A nanobody against a Methanobrevibacter glutaredoxin

This site poses a mixed chemical problem: acidic side chains, which are costly to bury without polar partners, lie alongside hydrophobic patches and exposed loop backbone. Our target is glutaredoxin from Methanobrevibacter sp., and our binder is a nanobody. The structures and effects we discuss are a model's predictions, plausible but untested by experiment.

The target sequence: MLKLYSTECPACKMVVKVLEDNNIEFEKITDEDEVLALANRYEIDNVPFAITSDGVVLASSVDIIEFAKKETK

The starting nanobody: QVQLVESGGGVVQPGRSLRLSCAASGSGGSLYKSGWYRQAPGKQRELVASIIEANGSTNYADSVKGRFTISRDNSKNTMYLQMNSLKPEDTAVYYCYALYEEEDEGGVPNARLYWGQGTQVTVSS

The two are predicted to dock like this:
Amino acid sequence: MLKLYSTECPACKMVVKVLEDNNIEFEKITDEDEVLALANRYEIDNVPFAITSDGVVLASSVDIIEFAKKETK
Amino acid sequence: QVQLVESGGGVVQPGRSLRLSCAASGSGGSLYKSGWYRQAPGKQRELVASIIEANGSTNYADSVKGRFTISRDNSKNTMYLQMNSLKPEDTAVYYCYALYEEEDEGGVPNARLYWGQGTQVTVSS
Repeated sequence: MLKLYSTECPACKMVVKVLEDNNIEFEKITDEDEVLALANRYEIDNVPFAITSDGVVLASSVDIIEFAKKETK
Repeated sequence: QVQLVESGGGVVQPGRSLRLSCAASGSGGSLYKSGWYRQAPGKQRELVASIIEANGSTNYADSVKGRFTISRDNSKNTMYLQMNSLKPEDTAVYYCYALYEEEDEGGVPNARLYWGQGTQVTVSS
């Protein structure tokens, strides 16, 4: 199950819609302390970002959208 | 690009107050959220306070509620953290951060995260 780290910003909401439209199962994590801690740990400079069930980091909205499209093919 | 510069840190005795400032300069997208986090030696970063630009909604860590107040002066493009009743447990490097709504390549929305350089706060008798 994909873990989506979100601050509920407009970009985050758009990515949620893309995941839902592509029927991607995900857990949304909005605890700001957890989100910012992981962003710092992975040296990610944006939100949203995601981590796949096998540990792959999707560091941007573009990466998450591309993941979602690949999974539906 | 946006640059964030903290100021106002220092060494104070327990029970005293400090006011931190975070001044933003440069150009970017639209400010969505900003706030403060802190990191004590050997510990992970922890969120202290945040404020949403659009409605002024604030969030505070339980450990600082009632003692710290976040605010923003948009005319100066500056965010503040008023820290009252300081305790030794508040000793940390304090970093400001800001999320700006921007677009990546191809016009894809993304919230860009900017960090300040940090300012030291030490609470010691």

Numbering runs sequentially along each chain, without an antibody scheme. Substitutions are always in the binder, and each design is built on the running best and compared with it.

1. Tyr32Phe in CDR1 with Asn110Val in CDR3 is predicted to be harmless, with no clear gain. Phe32 still lies against target Cys9 and Pro10 and adds Glu8, but has no hydroxyl to bond with the Thr7 backbone. Val110 gives up a hydrogen bond to target Ser61. Both bonds seem dispensable here, and we keep the starting design.

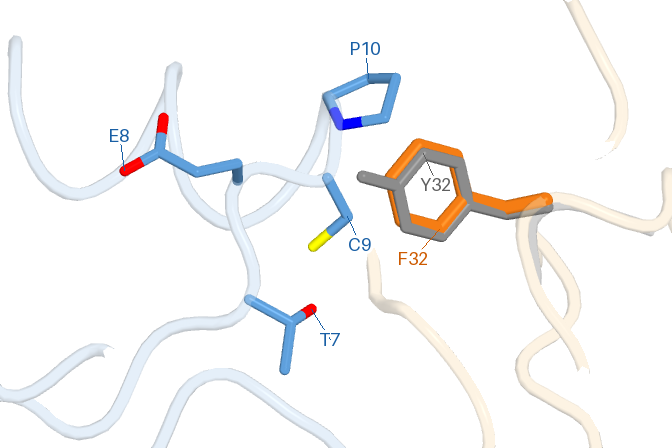
Tyr32Phe beside target Thr7 to Pro10, with the old side chain gray, the new one orange and the target's residues blue. Here and below, any dashes link polar atoms that lie close in one sampled model; the text counts only contacts that most of the models share.

2. Tyr32Phe, Lys33Thr and Arg112Ile are predicted to impair binding. Lys33 in CDR1 and Arg112 in CDR3 form salt bridges with target Glu32 and Asp45, which their neutral replacements only graze. Since Phe32 is tolerated in design 1, the lost charge pairs are the likelier cause.

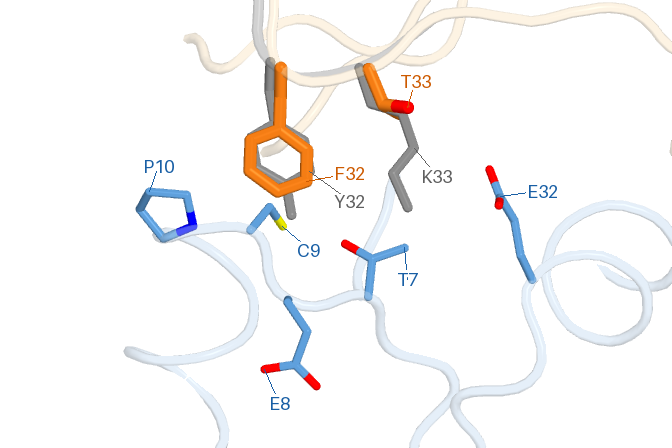
Tyr32Phe and Lys33Thr near target Thr7 to Pro10 and Glu32.

3. With Tyr32Asp, Asn110Tyr and Arg112Asn, the nanobody is predicted to bind far more weakly. It has no reliable placement, so we can reason only from the old contacts. Aspartate would replace the ring against target Cys9 and Pro10, and the salt bridge to Asp45 would go.

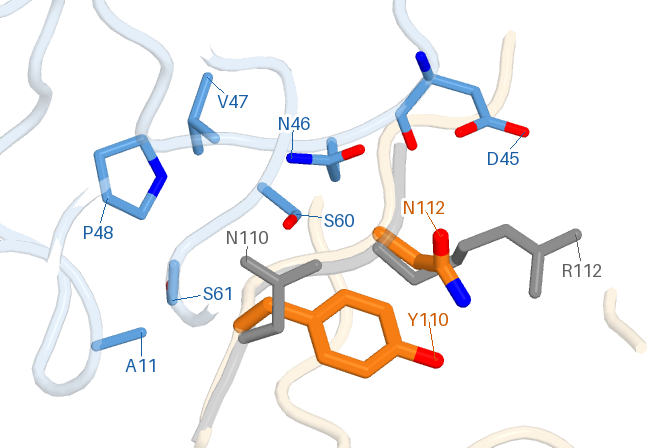
Asn110Tyr and Arg112Asn near target Asp45, Asn46 and Ser61.

4. Pro109Tyr, Asn110Ser and Ala111Pro, all in CDR3, are predicted to be very harmful. The binding geometry becomes uncertain. Ala111 normally pairs its backbone with that of target Val47, and proline, rigid and lacking an amide hydrogen, could disrupt this.

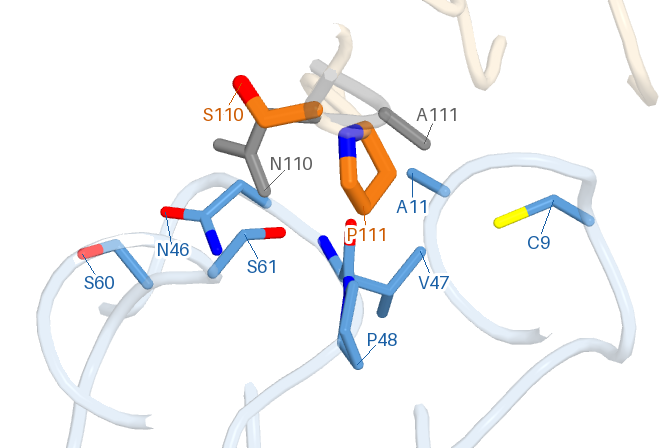
Ala111Pro and Asn110Ser, overlaid on the earlier pose, near target Asn46, Val47 and Ser61.

5. Tyr97Phe, Pro109Ile and Arg112Trp are predicted to impair binding severely, leaving no trustworthy arrangement. The CDR3 groups that bond to target Glu32 and Asp45 are both removed, while a branched side chain replaces proline against Ala11 and Met14. We cannot separate these effects.

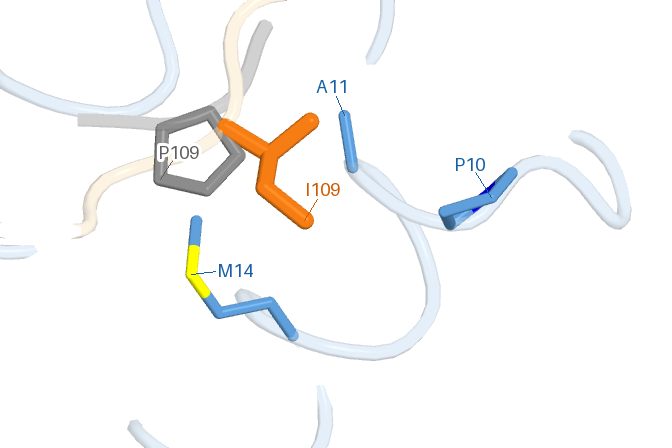
Pro109Ile beside target Pro10, Ala11 and Met14.

6. For Tyr32Phe, Leu99Gly and Leu113Asp, much weaker binding is predicted, and the model cannot settle on a complex. In CDR3, Leu99 covers target Thr7 and Val47, and Leu113 rests against Leu36 and Asp45. Glycine probably leaves a gap, while aspartate would bring negative charge next to an acid.

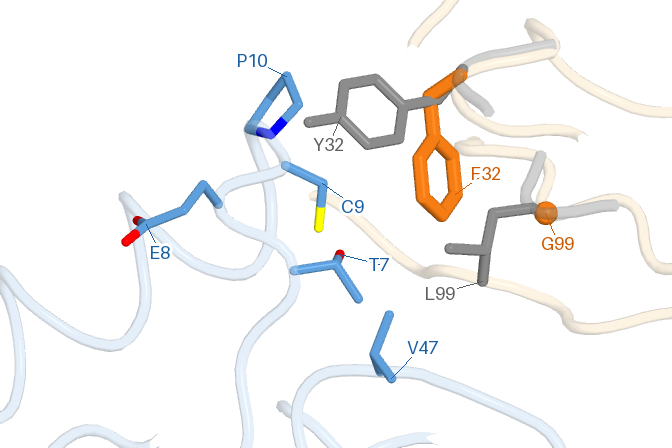
Tyr32Phe and Leu99Gly, overlaid on the earlier pose, near target Thr7 to Pro10 and Val47.

7. Ser50Arg, Tyr97Phe and Arg112Gln are predicted to be strongly harmful. No dependable pose emerges. Ser50 in CDR2 and Tyr97 both hydrogen-bond to target Glu32. Arginine suits that acid in charge but may be too large here, and Gln112 cannot form a salt bridge with Asp45.

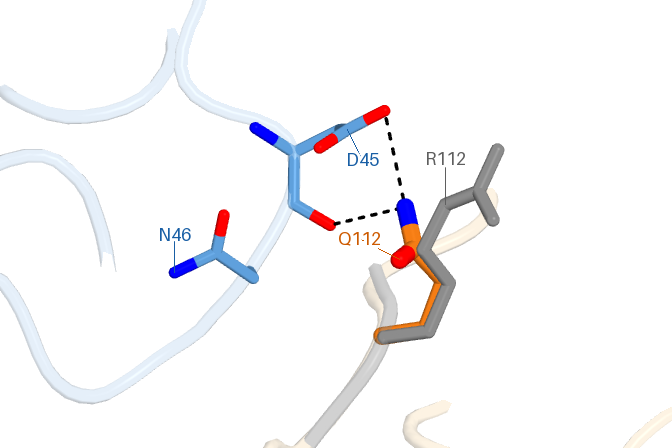
Arg112Gln beside target Asp45 and Asn46.

8. Tyr32Arg with Leu113Pro is predicted to bind far more weakly, with its position unresolved. Proline could disturb the backbone hydrogen bonding between residue 113 and target Asp45, and arginine removes the ring beside Cys9 and Pro10.

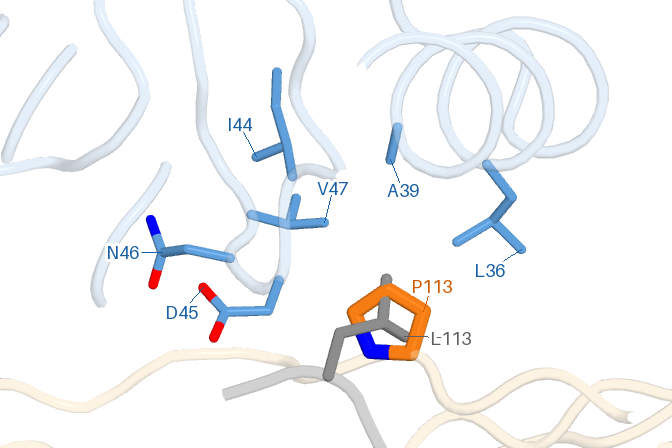
Leu113Pro near target Leu36, Asp45 and Val47.

9. Tyr97Ala, Leu99Lys and Pro109Thr are predicted to impair binding greatly. Without a credible complex, we can only infer that lysine fits poorly against target Val47, or that contacts with Leu36, Ala11 and Met14 suffer.

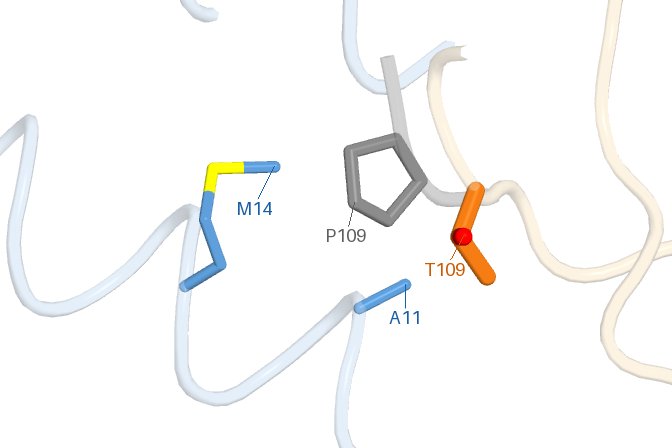
Pro109Thr, overlaid on the earlier pose, beside target Ala11 and Met14.

10. Lys33Tyr, Leu99Ser and Pro109Trp are also predicted to be very harmful, and yield no convincing pose. The salt bridge to target Glu32 becomes impossible, serine offers Val47 little surface, and tryptophan may crowd Ala11 and Met14. The starting design remains the running best.

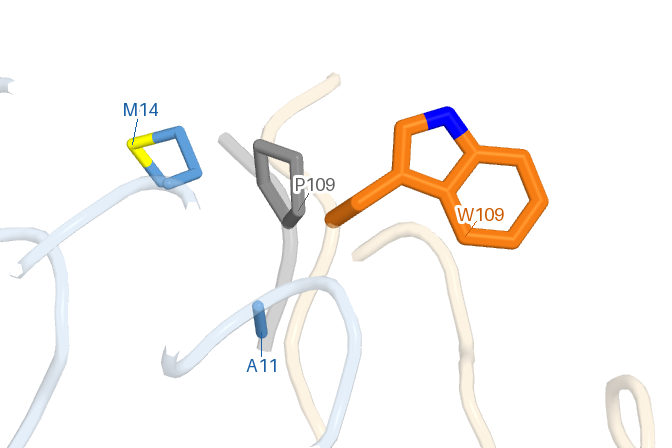
Pro109Trp, overlaid on the earlier pose, beside target Ala11 and Met14.

11. Asn110Gln with Ala111Gly is predicted to improve binding. The longer amide hydrogen-bonds to target Asn46 instead of Ser61. Glycine loses alanine's packing against Val47 but keeps the backbone bond, perhaps letting the loop settle more comfortably. Elsewhere, binder Tyr32 bonds to the target's Glu8 backbone, and framework Trp115 meets target Asn40. Both substitutions enter the running best.

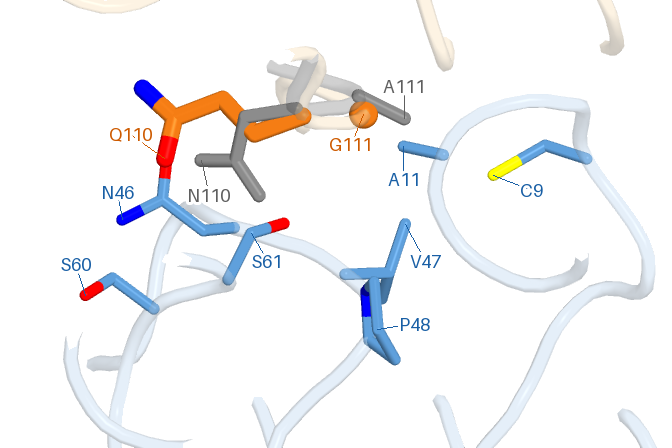
Asn110Gln and Ala111Gly near target Asn46, Val47 and Ser61.

12. Glu101Asp and Leu113Glu, both in CDR3, are predicted to impair binding heavily, and the placement is no longer reliable. The shorter residue 101 may lose touch with target Pro10. More suspect is an acid at 113, where leucine sits among target Leu36, Val47 and the negatively charged Asp45.

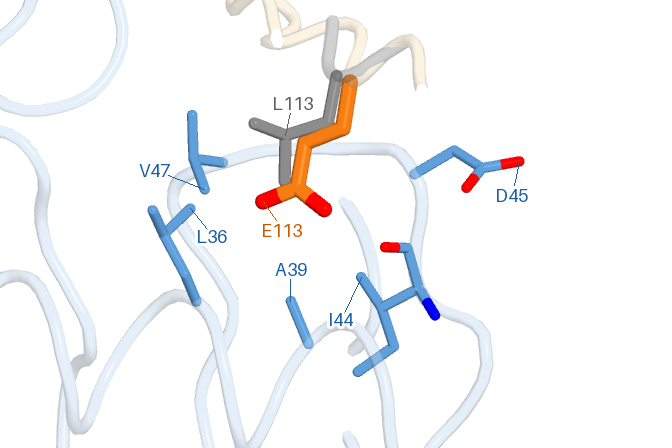
Leu113Glu, overlaid on the earlier pose, near target Leu36, Asp45 and Val47.

13. With Asn59Ser, Leu99Arg and Leu113Gly, binding is predicted to be far weaker. No pose can be trusted. Both leucines covering target Val47 are gone, a plausible cause, and shortening Asn59 in CDR2 risks its hydrogen bond to Glu32.

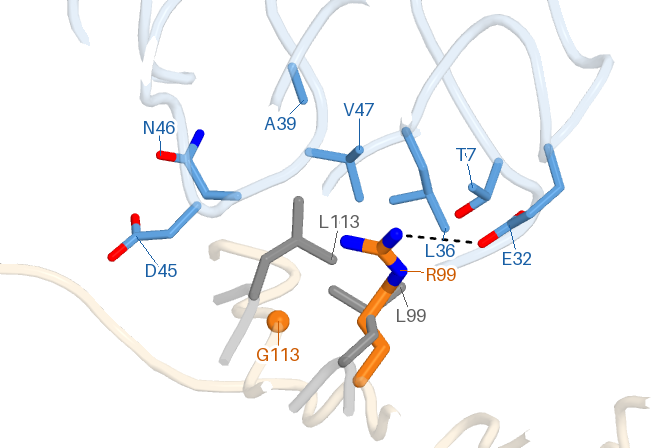
Leu113Gly and Leu99Arg near target Thr7, Leu36, Asp45 and Val47.

14. Tyr32Phe with Ser50Lys is predicted to be harmful. Lys50 turns a hydrogen bond with target Glu32 into a salt bridge, but binder Lys33 and Leu47 lose packing against that acid, and binder Arg45 leaves target Asn40. Phe32 also forfeits the bond to the Glu8 backbone. Despite some new contacts nearby, the added charge pair apparently cannot pay for this rearrangement. Design 11 stays the running best.

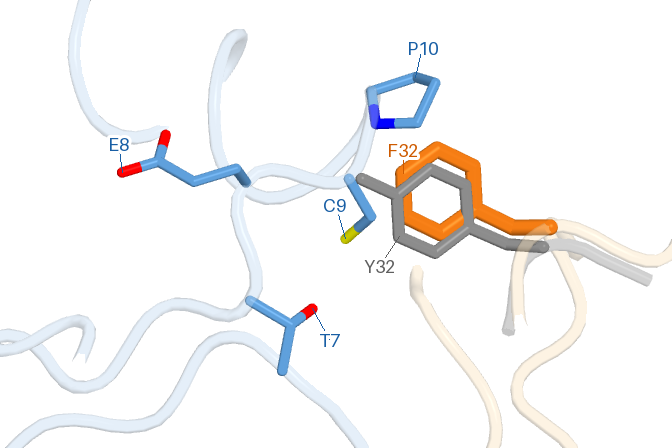
Tyr32Phe beside target Thr7, Glu8, Cys9 and Pro10.

15. Leu99Asn, Val108Ile and Pro109Leu, all in CDR3, are predicted to be helpful. Asn99 trades packing against target Thr7 and Val47 for a hydrogen bond to Thr7, so this position can accept a polar residue. Ile108 keeps the contact with target Val62. Leu109 lies against Pro10 and Ala11 rather than Ala11 and Met14, preserving the backbone bond to Ser61. Better hydrophobic coverage may contribute, though no single substitution can be credited. All three are carried forward.

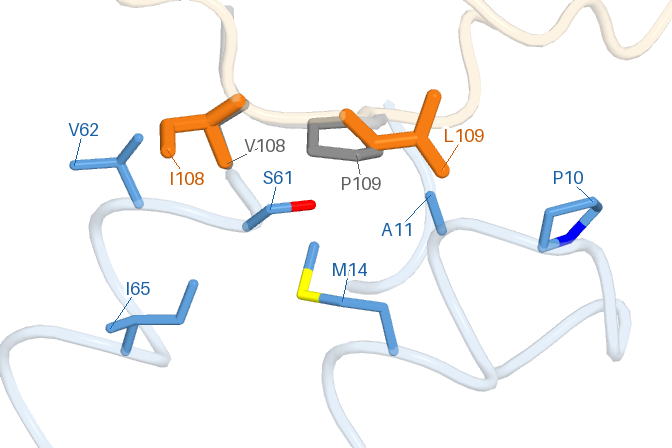
Pro109Leu and Val108Ile near target Pro10, Ala11, Met14, Ser61 and Val62.

16. Tyr97Thr, Asn99Leu and Glu101Phe are predicted to make the nanobody bind more tightly. Thr97 loses the hydrogen bond to target Glu32 and hardly reaches Leu36, but binder Tyr32 now bonds to Glu32, leaving Pro10 and the Thr7 backbone. Binder Lys33 adds a salt bridge to target Asp33. Leu99 covers Val47 again, and Phe101 exchanges a bond to the Ala11 backbone for an aromatic contact with Pro10. The gain may come from pairing these nonpolar surfaces while keeping the acids satisfied. This becomes the running best.

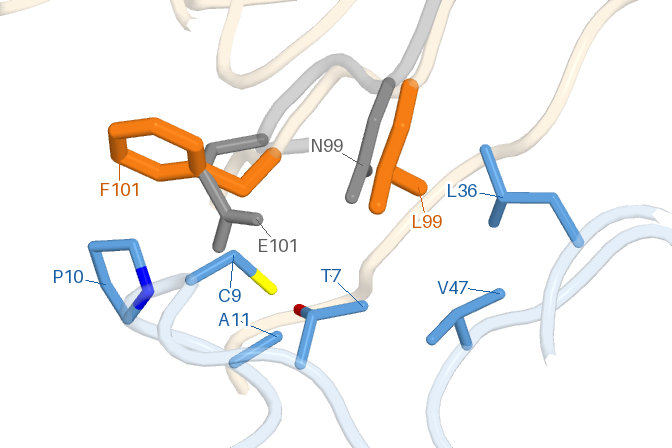
Asn99Leu and Glu101Phe near target Thr7, Pro10, Ala11 and Val47.

Design 16 is the best overall, with a confidently modelled interface, and is predicted to bind far more tightly than the start. It carries Tyr97Thr, Glu101Phe, Val108Ile, Pro109Leu, Asn110Gln and Ala111Gly.

The final sequence: QVQLVESGGGVVQPGRSLRLSCAASGSGGSLYKSGWYRQAPGKQRELVASIIEANGSTNYADSVKGRFTISRDNSKNTMYLQMNSLKPEDTAVYYCTALYFEEDEGGILQGRLYWGQGTQVTVSS

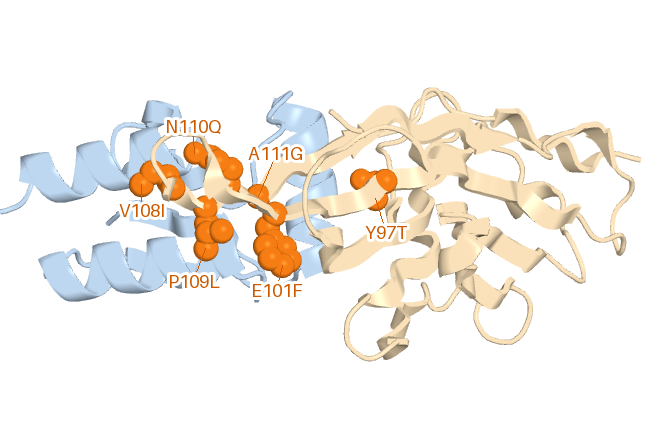
The final complex, with the target pale blue, the binder pale orange and side chains that differ from the start as orange spheres.

So what does this target want? The predictions favor hydrophobic side chains along CDR3: Phe101 on target Pro10, Ile108 on Ile65, Leu109 on Pro10, Ala11 and Met14, Leu99 on Val47, and Leu113 on Leu36 and Val47. They also favor intact backbone hydrogen bonds from binder positions 109, 111 and 113 to target Ser61, Val47 and Asp45, with a small residue at 111. Target Glu32 and Asp33 are served by the binder's positive Lys33 and polar Tyr32, Ser50 and Asn59, while Tyr97 proves replaceable.

The predictions disfavor designs with proline at 111 or 113, any tested replacement of Leu113, charge at 32 or 99, long basic residues at 50, or large aromatics at 109. Replacing Arg112 always accompanies weaker predicted binding, although its salt bridge is absent from the final interface. Because every design changes several positions, these preferences remain inferences about each one.